Biochemist: What surface of the target does this antibody Fv cover? The target is a bacterial DUF4258 domain-containing protein, and each chain is numbered sequentially.

Target: MHQRKISADEIKEVLTEGEIIEEYPGDRPFQTRLLLGYTKKGRSLHTVVAVGPEAPMLWVITVYEPDPKEWEEGLKKRRKEQ

Starting Fv: VH: EVQLVESGAEVKKPGSSVKVSCMASGGTFLNAYFSWVRQAPGQGLEWMGGIYPRYRIKNYAQKFQGRVTITADASTSTVYMELSSLRSEDTAVYYCARAELYFNSYFVSQAMDVWGQGTTVTVSS VL: QSALTQPASLSGSPGQSITISCSGSSSDDDDETFYSWYQQHPGKAPKLIIYDNSKRPSGVSDRLSGSKSGTTASLTISGLQAEDEADYYCSSYDVSEGHVFGGGTKLTVL

Predicted complex (target, then binder):
């Protein structure tokens, strides 16, 4: 799977329109969430964000295009590993 | 306090695969990011990829996409790197490293603050 | 994509200050880039000496300092000593591309 560069604008589009698909409230120093979103051109992205105790504190940890070998159709659920 | 101990040296034939392990101790395994970095004799450092064990999210450098697989086993606090279809130019020292995350900007920065001792992999016929 | 350019070698005399440059590609996105520096002595694993452009991990001498201007990171070593003779790598992290290392700079202390 070759991942092409993801621009800051694409990341912001995911953050604006994205859906929380996993939550990790026990992560430190801040809780984290996995988001699924689509860029304006339809590119599917996953974004892990840390969420601060006070709004609007948010940090982008990592962004990637989900691999269909690892994620089910719809890209919200992980495939079972053999 | 955090320590990374890698598996022993390997000698491999072209076309085969190698799997190197990296056992972490003294820190939180799930809240960390672990990278694999290699260094061929007389050459510089080359990032291969990494894994967030909690999220089971992997990143691979484009050069290694399709040949490298990085996995983690939380029950043993161990990260693995498997490189397939080995060639002589894959002869290198393979380091695992733990990255620290720094929340000082909208986009997180990180740096590799703990390194394993390195695993020498030699690929020869 | 992003390449980090370092001089292949530099030298200095004991007591001098030297600066190692690390240039990234020009881009409007580069004001969000944070650089780190690693020191590697022969036969040893790399050691993190600078993170977040200018911060030092615990135990790293204050003779080593880092800075950034635009897309260029700099590592300065003041009061040069024999033990500073090593290879030095700059590195950056991108949330989508991961890590990249510069080609390394061999520092010789004469």
């Amino acid at each position: 799977m070759h991942q092409r560069k993801i621009s800051a604008d694409e990341i912001k589009e995911v953050l604006t329109e994205g859906e929380i698909i996993e939550e990790y409230p026990g992560d430190r120093p801040f809780q984290t969430r996995l988001l699924l979103g689509y860029t304006k051109k339809g590119r599917s992205l996953h974004t892990v964000v840390a969420v601060g105790p006070e709004a609007p504190m948010l940090w982008v940890i990592t962004v990637y295009e989900p691999d269909p070998k690892e994620w089910e159709e719809g890209l919200k659920k992980r495939r079972k590993e053999q | 306090e955090v320590q990374l101990v890698e598996s022993g040296a390997e000698v491999k034939k072209p076309g085969s695969s190698v799997k190197v392990s990296c056992m972490a101790s003294g820190g939180t395994f799930l809240n960390a990011y672990f990278s694999w970095v290699r260094q061929a004799p007389g050459q510089g450092l080359e990032w291969m990829g990494g894994i967030y064990p909690r999220y089971r999210i992997k990143n691979y450098a484009q050069k290694f996409q399709g040949r490298v697989t990085i996995t983690a086993d939380a029950s043993t606090s161990t990260v693995y790197m498997e490189l397939s279809s080995l060639r002589s130019e894959d002869t290198a020292v393979y380091y695992c490293a733990r990255a620290e995350l720094y929340f000082n900007s909208y986009f997180v920065s990180q740096a590799m603050d703990v390194w394993g001792q390195g695993t020498t992999v030699t690929v020869s016929s | 994509q992003s390449a980090l350019t370092q001089p292949a070698s530099l030298s200095g005399s004991p007591g001098q200050s030297i600066t190692i440059s690390c240039s990234g590609s020009s881009s409007d996105d580069d004001d969000e880039t944070f650089y780190s520096w690693y020191q590697q002595h022969p036969g040893k694993a790399p050691k993190l000496i600078i993170y977040d452009n200018s911060k030092r991990p615990s135990g790293v001498s204050d003779r080593l300092s880092g800075s950034k201007s635009g897309t260029t990171a700099s590592l300065t070593i003041s009061g040069l000593q024999a033990e500073d003779e090593a290879d030095y790598y700059c590195s950056s992290y991108d949330v989508s591309e991961g890590h990249v290392f510069g080609g390394g700079t061999k520092l010789t202390v004469l």

Structural biologist: It covers a largely hydrophobic stretch of strand, Trp59 to Tyr64, along with neighbouring strands, a helix and the loop carrying Asp27. Structures and outcomes here are computed rather than measured, with each substitution's effect inferred from the predicted interface.

Biochemist: Does the VH Phe103 to Ile variant hold the target more tightly?

Structural biologist: Seemingly not; its predicted grip loosens. The Phe ring, in CDR-H3, lies against target Pro29, Phe30, Ala50, Trp59 and Ile61. Ile keeps only Phe30 and Trp59, probably because a short, branched side chain cannot span that patch.

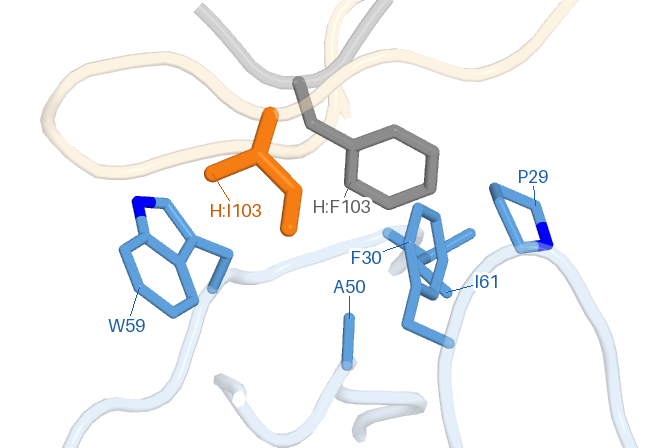
VH Phe103 to Ile, with the old side chain gray, the new one orange, and target Pro29, Phe30, Ala50, Trp59 and Ile61 blue. Throughout, dashed lines are the polar contacts of just the one model drawn; the text follows the consensus of the predictions, so the two can differ.

Biochemist: Can you tell me whether VH Phe103 to Leu damages the interface?

Structural biologist: Yes, predicted binding suffers. Leu keeps target Phe30 and Trp59 and reaches Gly52, but gives up Pro29, Ala50 and Ile61. Being hydrophobic is apparently not enough here.

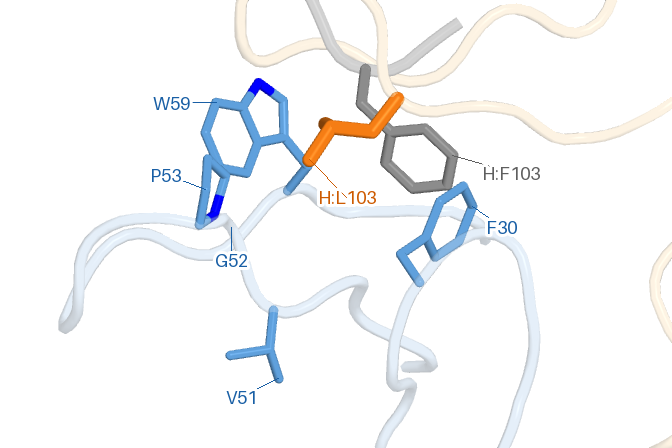
VH Phe103 to Leu near target Phe30, Gly52 and Trp59, with the old binder laid onto the new pose.

Biochemist: Is VH Tyr106 to Phe worse at binding than the starting design?

Structural biologist: No, it is predicted to be better, and it becomes the working design. The ring retains target Leu15 and Val60, the backbone hydrogen bond with Val60 persists, and packing extends to Lys12 and Leu58. Shedding the hydroxyl may let it settle between helix and strand.

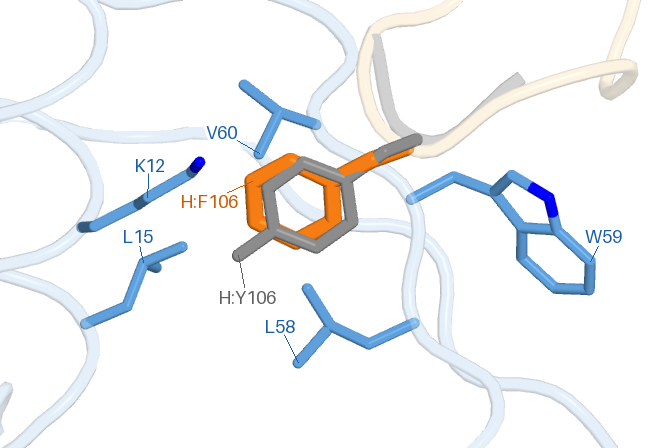
VH Tyr106 to Phe among target Lys12, Leu15, Leu58 and Val60.

Biochemist: Does VL Glu97 to Trp leave binding better or worse than in the working design?

Structural biologist: Neither; modelled binding looks about equal, so Glu stays. Both residues rest against target Lys5, and the large indole finds no additional partner.

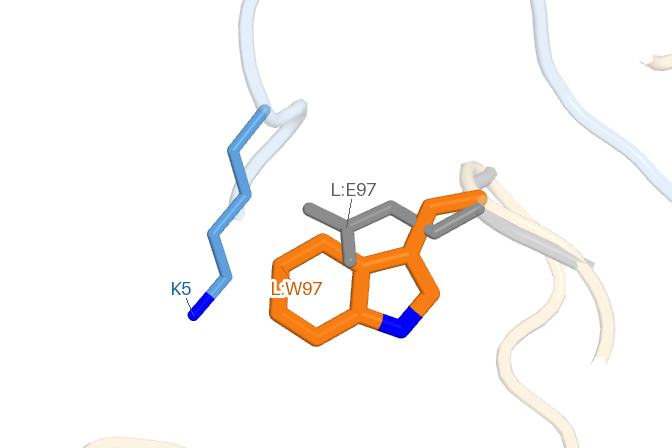
VL Glu97 to Trp beside target Lys5.

Biochemist: Tell me plainly whether VH Phe103 to Ile helps or harms, now that VH Phe106 is present.

Structural biologist: It harms predicted binding again. Ile loses target Pro29, Ala50 and Ile61, plus the hydrogen bond that this position's backbone makes to Trp59 in the working design.

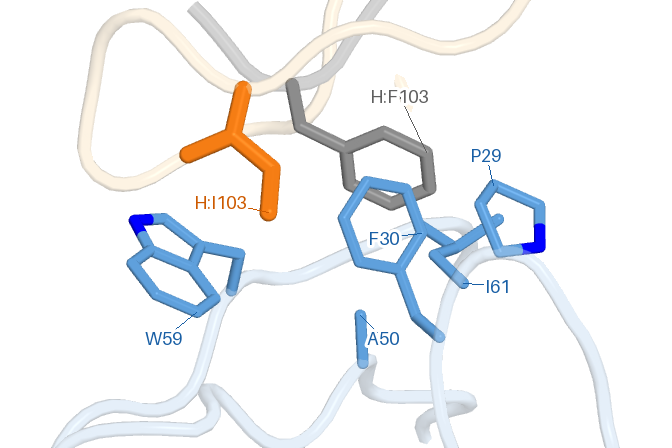
VH Phe103 to Ile against target Pro29, Phe30, Ala50, Trp59 and Ile61.

Biochemist: What's VL Ser96 to Gly likely to do to binding?

Structural biologist: Likely nothing, by the prediction, and Ser stays. Ser touches target Ile6 and hydrogen bonds through its backbone to Gln3, whereas Gly only grazes Val63. Those Ser contacts seem to contribute little.

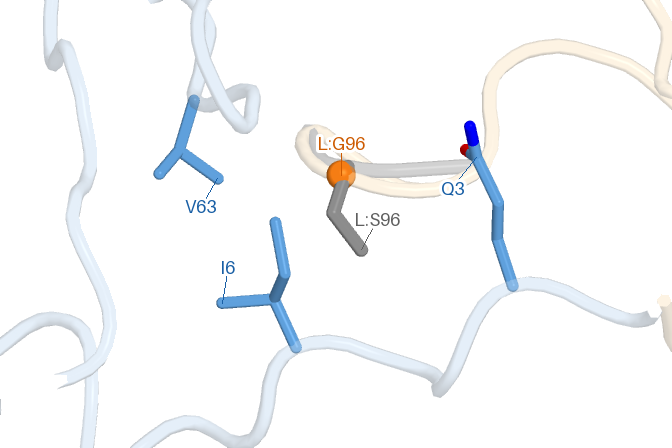
VL Ser96 to Gly near target Gln3, Ile6 and Val63.

Biochemist: Does VH Phe103 to Val give a tighter hold?

Structural biologist: Seemingly not; the modelled hold weakens. Like Ile, Val reaches only target Phe30 and Trp59. All three aliphatic replacements fall short, which suggests that this patch prefers a broad, flat ring.

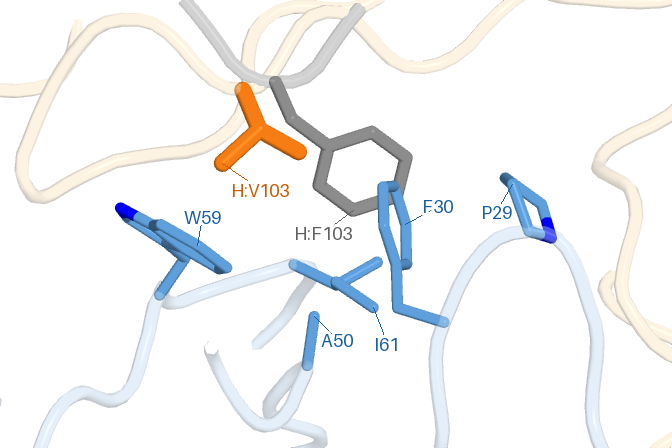
VH Phe103 to Val with target Pro29, Phe30, Ala50, Trp59 and Ile61.

Biochemist: Would VH Tyr52 to Thr damage the interface?

Structural biologist: No, it is expected to benefit binding, and Thr joins the working design. Tyr, in CDR-H2, leans on target Ile61 and Thr62, while Thr makes no lasting contact. The gain may be indirect, with less bulk letting neighbours settle: VH Tyr33 now meets target Ile61, VH Tyr55 meets target Leu34, and VH Asn31 meets target Asp27. VH Arg54 and VH Tyr55 each give up a contact with that aspartate.

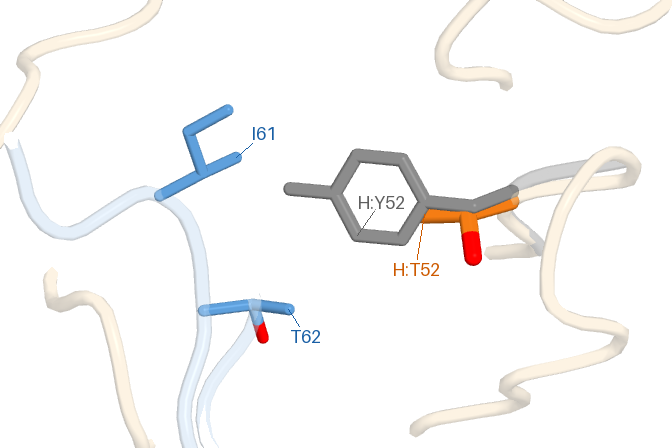
VH Tyr52 to Thr beside target Ile61 and Thr62.

Biochemist: Is VH Ser105 to Leu worse at binding than this working design?

Structural biologist: Yes, it is predicted to be far worse. Ser merely brushes target Trp59, and the Leu variant cannot be placed reliably on the target. Leu might crowd the strand or distort CDR-H3, but there are no dependable contacts to show which.

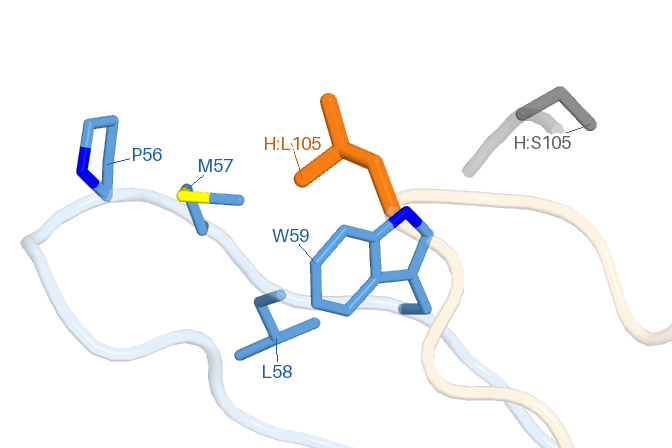
VH Ser105 to Leu, laid onto the earlier design's pose, near target Pro56, Met57, Leu58 and Trp59.

Biochemist: Tell me whether VH Phe107 to Asp leaves binding better or worse.

Structural biologist: Far worse in the prediction. Phe covers target Ala8 and Ile11 on the helix and Val60 on the strand. Asp finds no stable contact, and the Fv takes a different pose. A carboxylate is probably too costly to bury against those nonpolar groups.

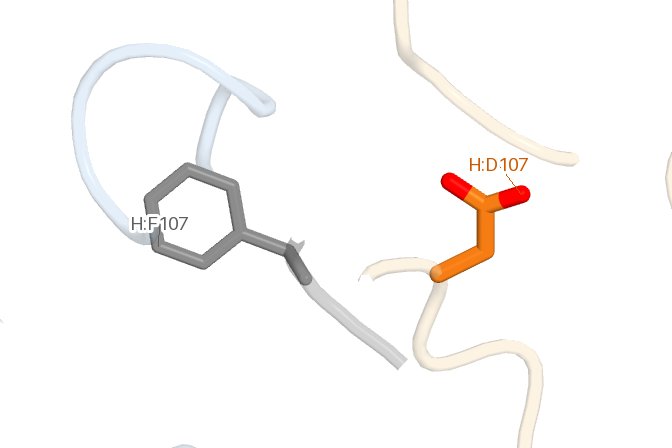
VH Phe107 to Asp, with the old binder laid onto the new pose and no target residue close enough to draw.

Biochemist: Plainly, does VH Asn31 to Met help or harm?

Structural biologist: It harms computed binding greatly. Asn, in CDR-H1, sits against target Asp27 and hydrogen bonds to the backbone of Arg28. Met touches both residues but loses the bond, so this loop seems to want a compact polar partner.

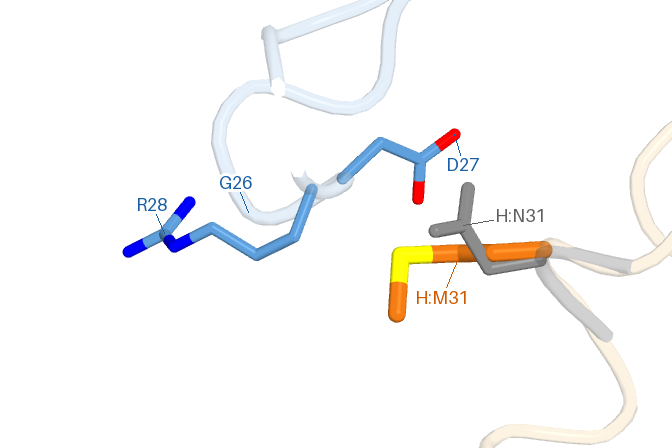
VH Asn31 to Met beside target Gly26, Asp27 and Arg28.

Biochemist: What's VH Val108 to Asn likely to do?

Structural biologist: It is expected to diminish binding sharply. Val lies along target Trp59, Val60 and Ile61, pairing backbone to backbone with Val60. The Asn variant has no trustworthy pose, so I can only infer that a polar amide suits this hydrophobic strand poorly.

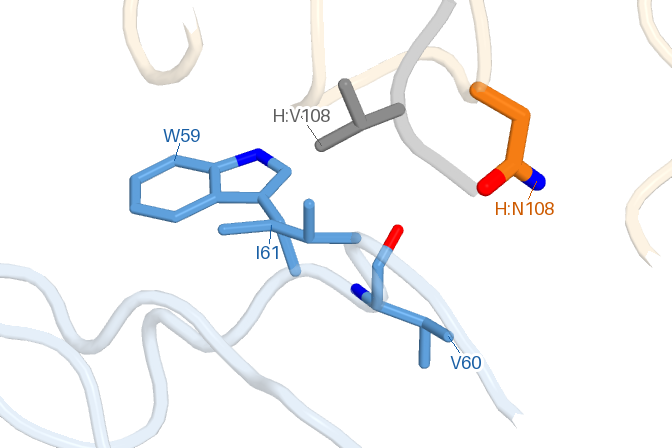
VH Val108 to Asn, laid onto the earlier design's pose, beside target Trp59, Val60 and Ile61.

Biochemist: Does the VH Phe103 to Tyr variant hold on more tightly?

Structural biologist: Seemingly yes; predicted binding improves, and the working design takes Tyr. The ring keeps target Pro29, Phe30, Ala50 and Trp59, and a hydrogen bond to Trp59, absent just before this step, returns. That bond comes from the binder's backbone, so the contacts don't reveal what the hydroxyl adds.

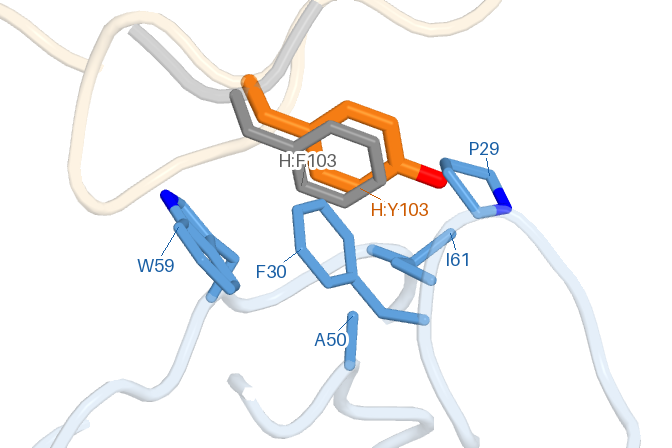
VH Phe103 to Tyr among target Pro29, Phe30, Ala50, Trp59 and Ile61.

Biochemist: Can you say whether VH Tyr103 to Trp damages the interface?

Structural biologist: Yes, modelled binding suffers badly. Trp covers the same target residues plus Ile61, but the backbone bond to Trp59 goes, and VH Asn31 lets go of target Asp27 and Arg28. The larger ring may shift the surrounding loops.

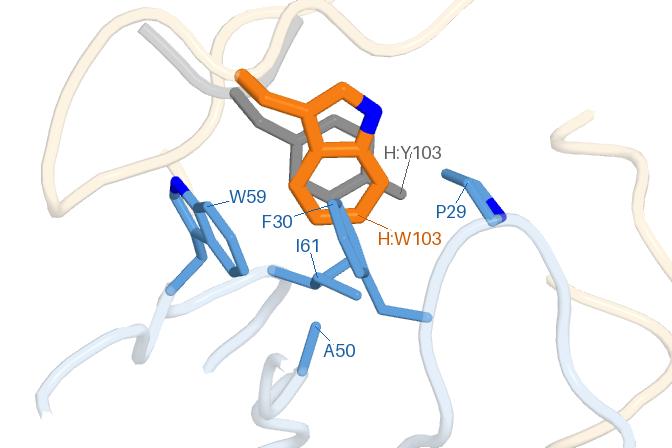
VH Tyr103 to Trp among target Pro29, Phe30, Ala50, Trp59 and Ile61.

Biochemist: Is VH Arg54 to Lys worse than the working design?

Structural biologist: Yes, its predicted binding is far worse. Lys preserves both the packing against target Tyr24 and the salt bridge with Asp27, so its own contacts don't explain the drop. However, VH Asn31 again leaves the target loop, and VH Tyr55 loses target Glu22. Arginine's flat guanidinium may support an arrangement that charge alone cannot.

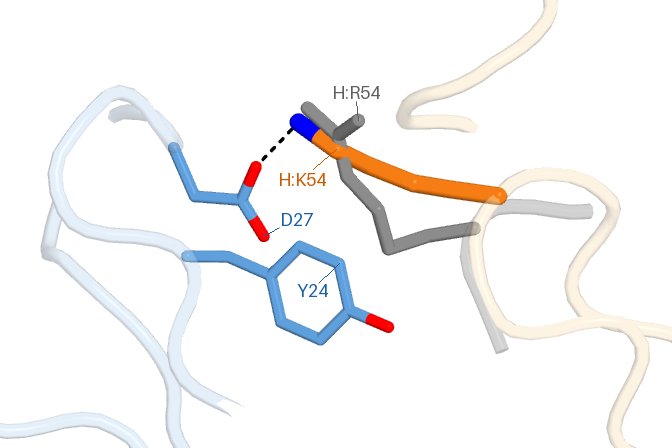
VH Arg54 to Lys beside target Tyr24 and Asp27.

Biochemist: Is binding better or worse with VH Tyr55 to His?

Structural biologist: Neither; it is computed to be about equal, and Tyr stays. His loses target Glu22, Arg33 and Leu34, but keeps packing against Tyr24 and Val48 and hydrogen bonding to Thr32 and Arg78. A new bond to target Asp27 may offset the losses.

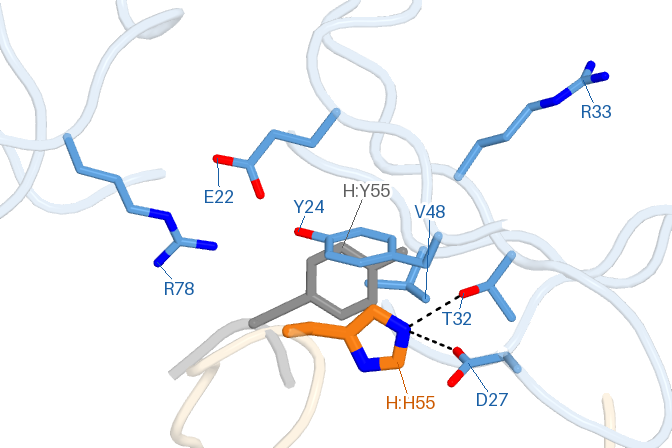
VH Tyr55 to His among target Glu22, Tyr24, Asp27, Thr32, Val48 and Arg78.

Biochemist: Does VH Arg56 to Tyr help or harm?

Structural biologist: Neither, really, in the prediction, so Arg stays. It presses against target Arg78, bringing like charges together, while Tyr hardly reaches that residue. Relieved repulsion and lost packing may cancel.

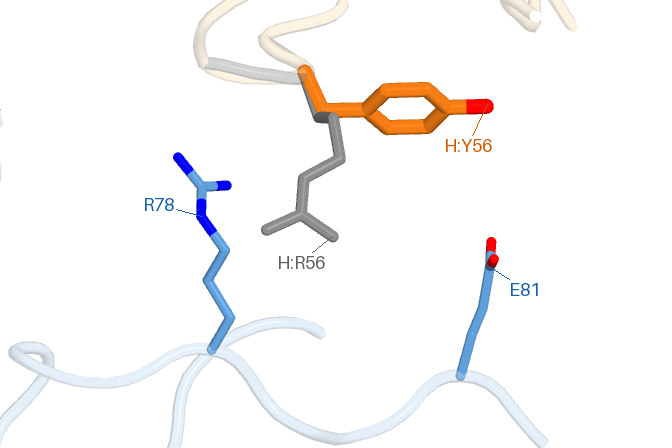
VH Arg56 to Tyr near target Arg78 and Glu81.

Biochemist: Which design comes out best overall?

Structural biologist: The one combining VH Tyr52 to Thr, VH Phe103 to Tyr and VH Tyr106 to Phe. It is predicted to bind far better than the start, with a confidently modelled interface.

Final Fv: VH: EVQLVESGAEVKKPGSSVKVSCMASGGTFLNAYFSWVRQAPGQGLEWMGGITPRYRIKNYAQKFQGRVTITADASTSTVYMELSSLRSEDTAVYYCARAELYYNSFFVSQAMDVWGQGTTVTVSS VL: QSALTQPASLSGSPGQSITISCSGSSSDDDDETFYSWYQQHPGKAPKLIIYDNSKRPSGVSDRLSGSKSGTTASLTISGLQAEDEADYYCSSYDVSEGHVFGGGTKLTVL

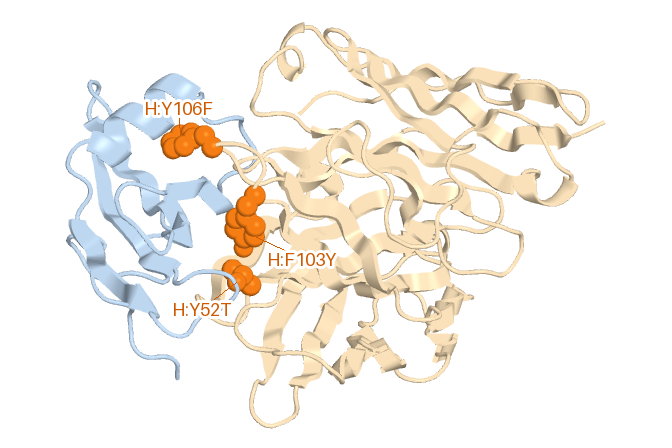
The whole final complex, with the target pale blue, the binder pale orange and the side chains that differ from the start as orange spheres.

Biochemist: So what does this target want from a binder?

Structural biologist: The predictions favor a hydrophobic CDR-H3 whose backbone pairs with the target strand at Val60. That means Phe at VH 106 and VH 107, Val at VH 108, and a single aromatic ring at VH 103, preferably Tyr. Around target Asp27, they favor Asn at VH 31, Arg at VH 54 and a hydrogen-bonding ring, Tyr or His, at VH 55. The smaller Thr is preferred to Tyr at VH 52.

VL Tyr93 and VL Val95 also hydrogen bond to the strand, though no step tests them. VH 56, VL 96 and VL 97 each tolerate the one substitution tried, without gain. The predictions argue against aliphatic residues or Trp at VH 103, the bulk of Leu at VH 105, Asp at VH 107, Asn at VH 108, Met at VH 31, and even the charge-preserving Lys at VH 54.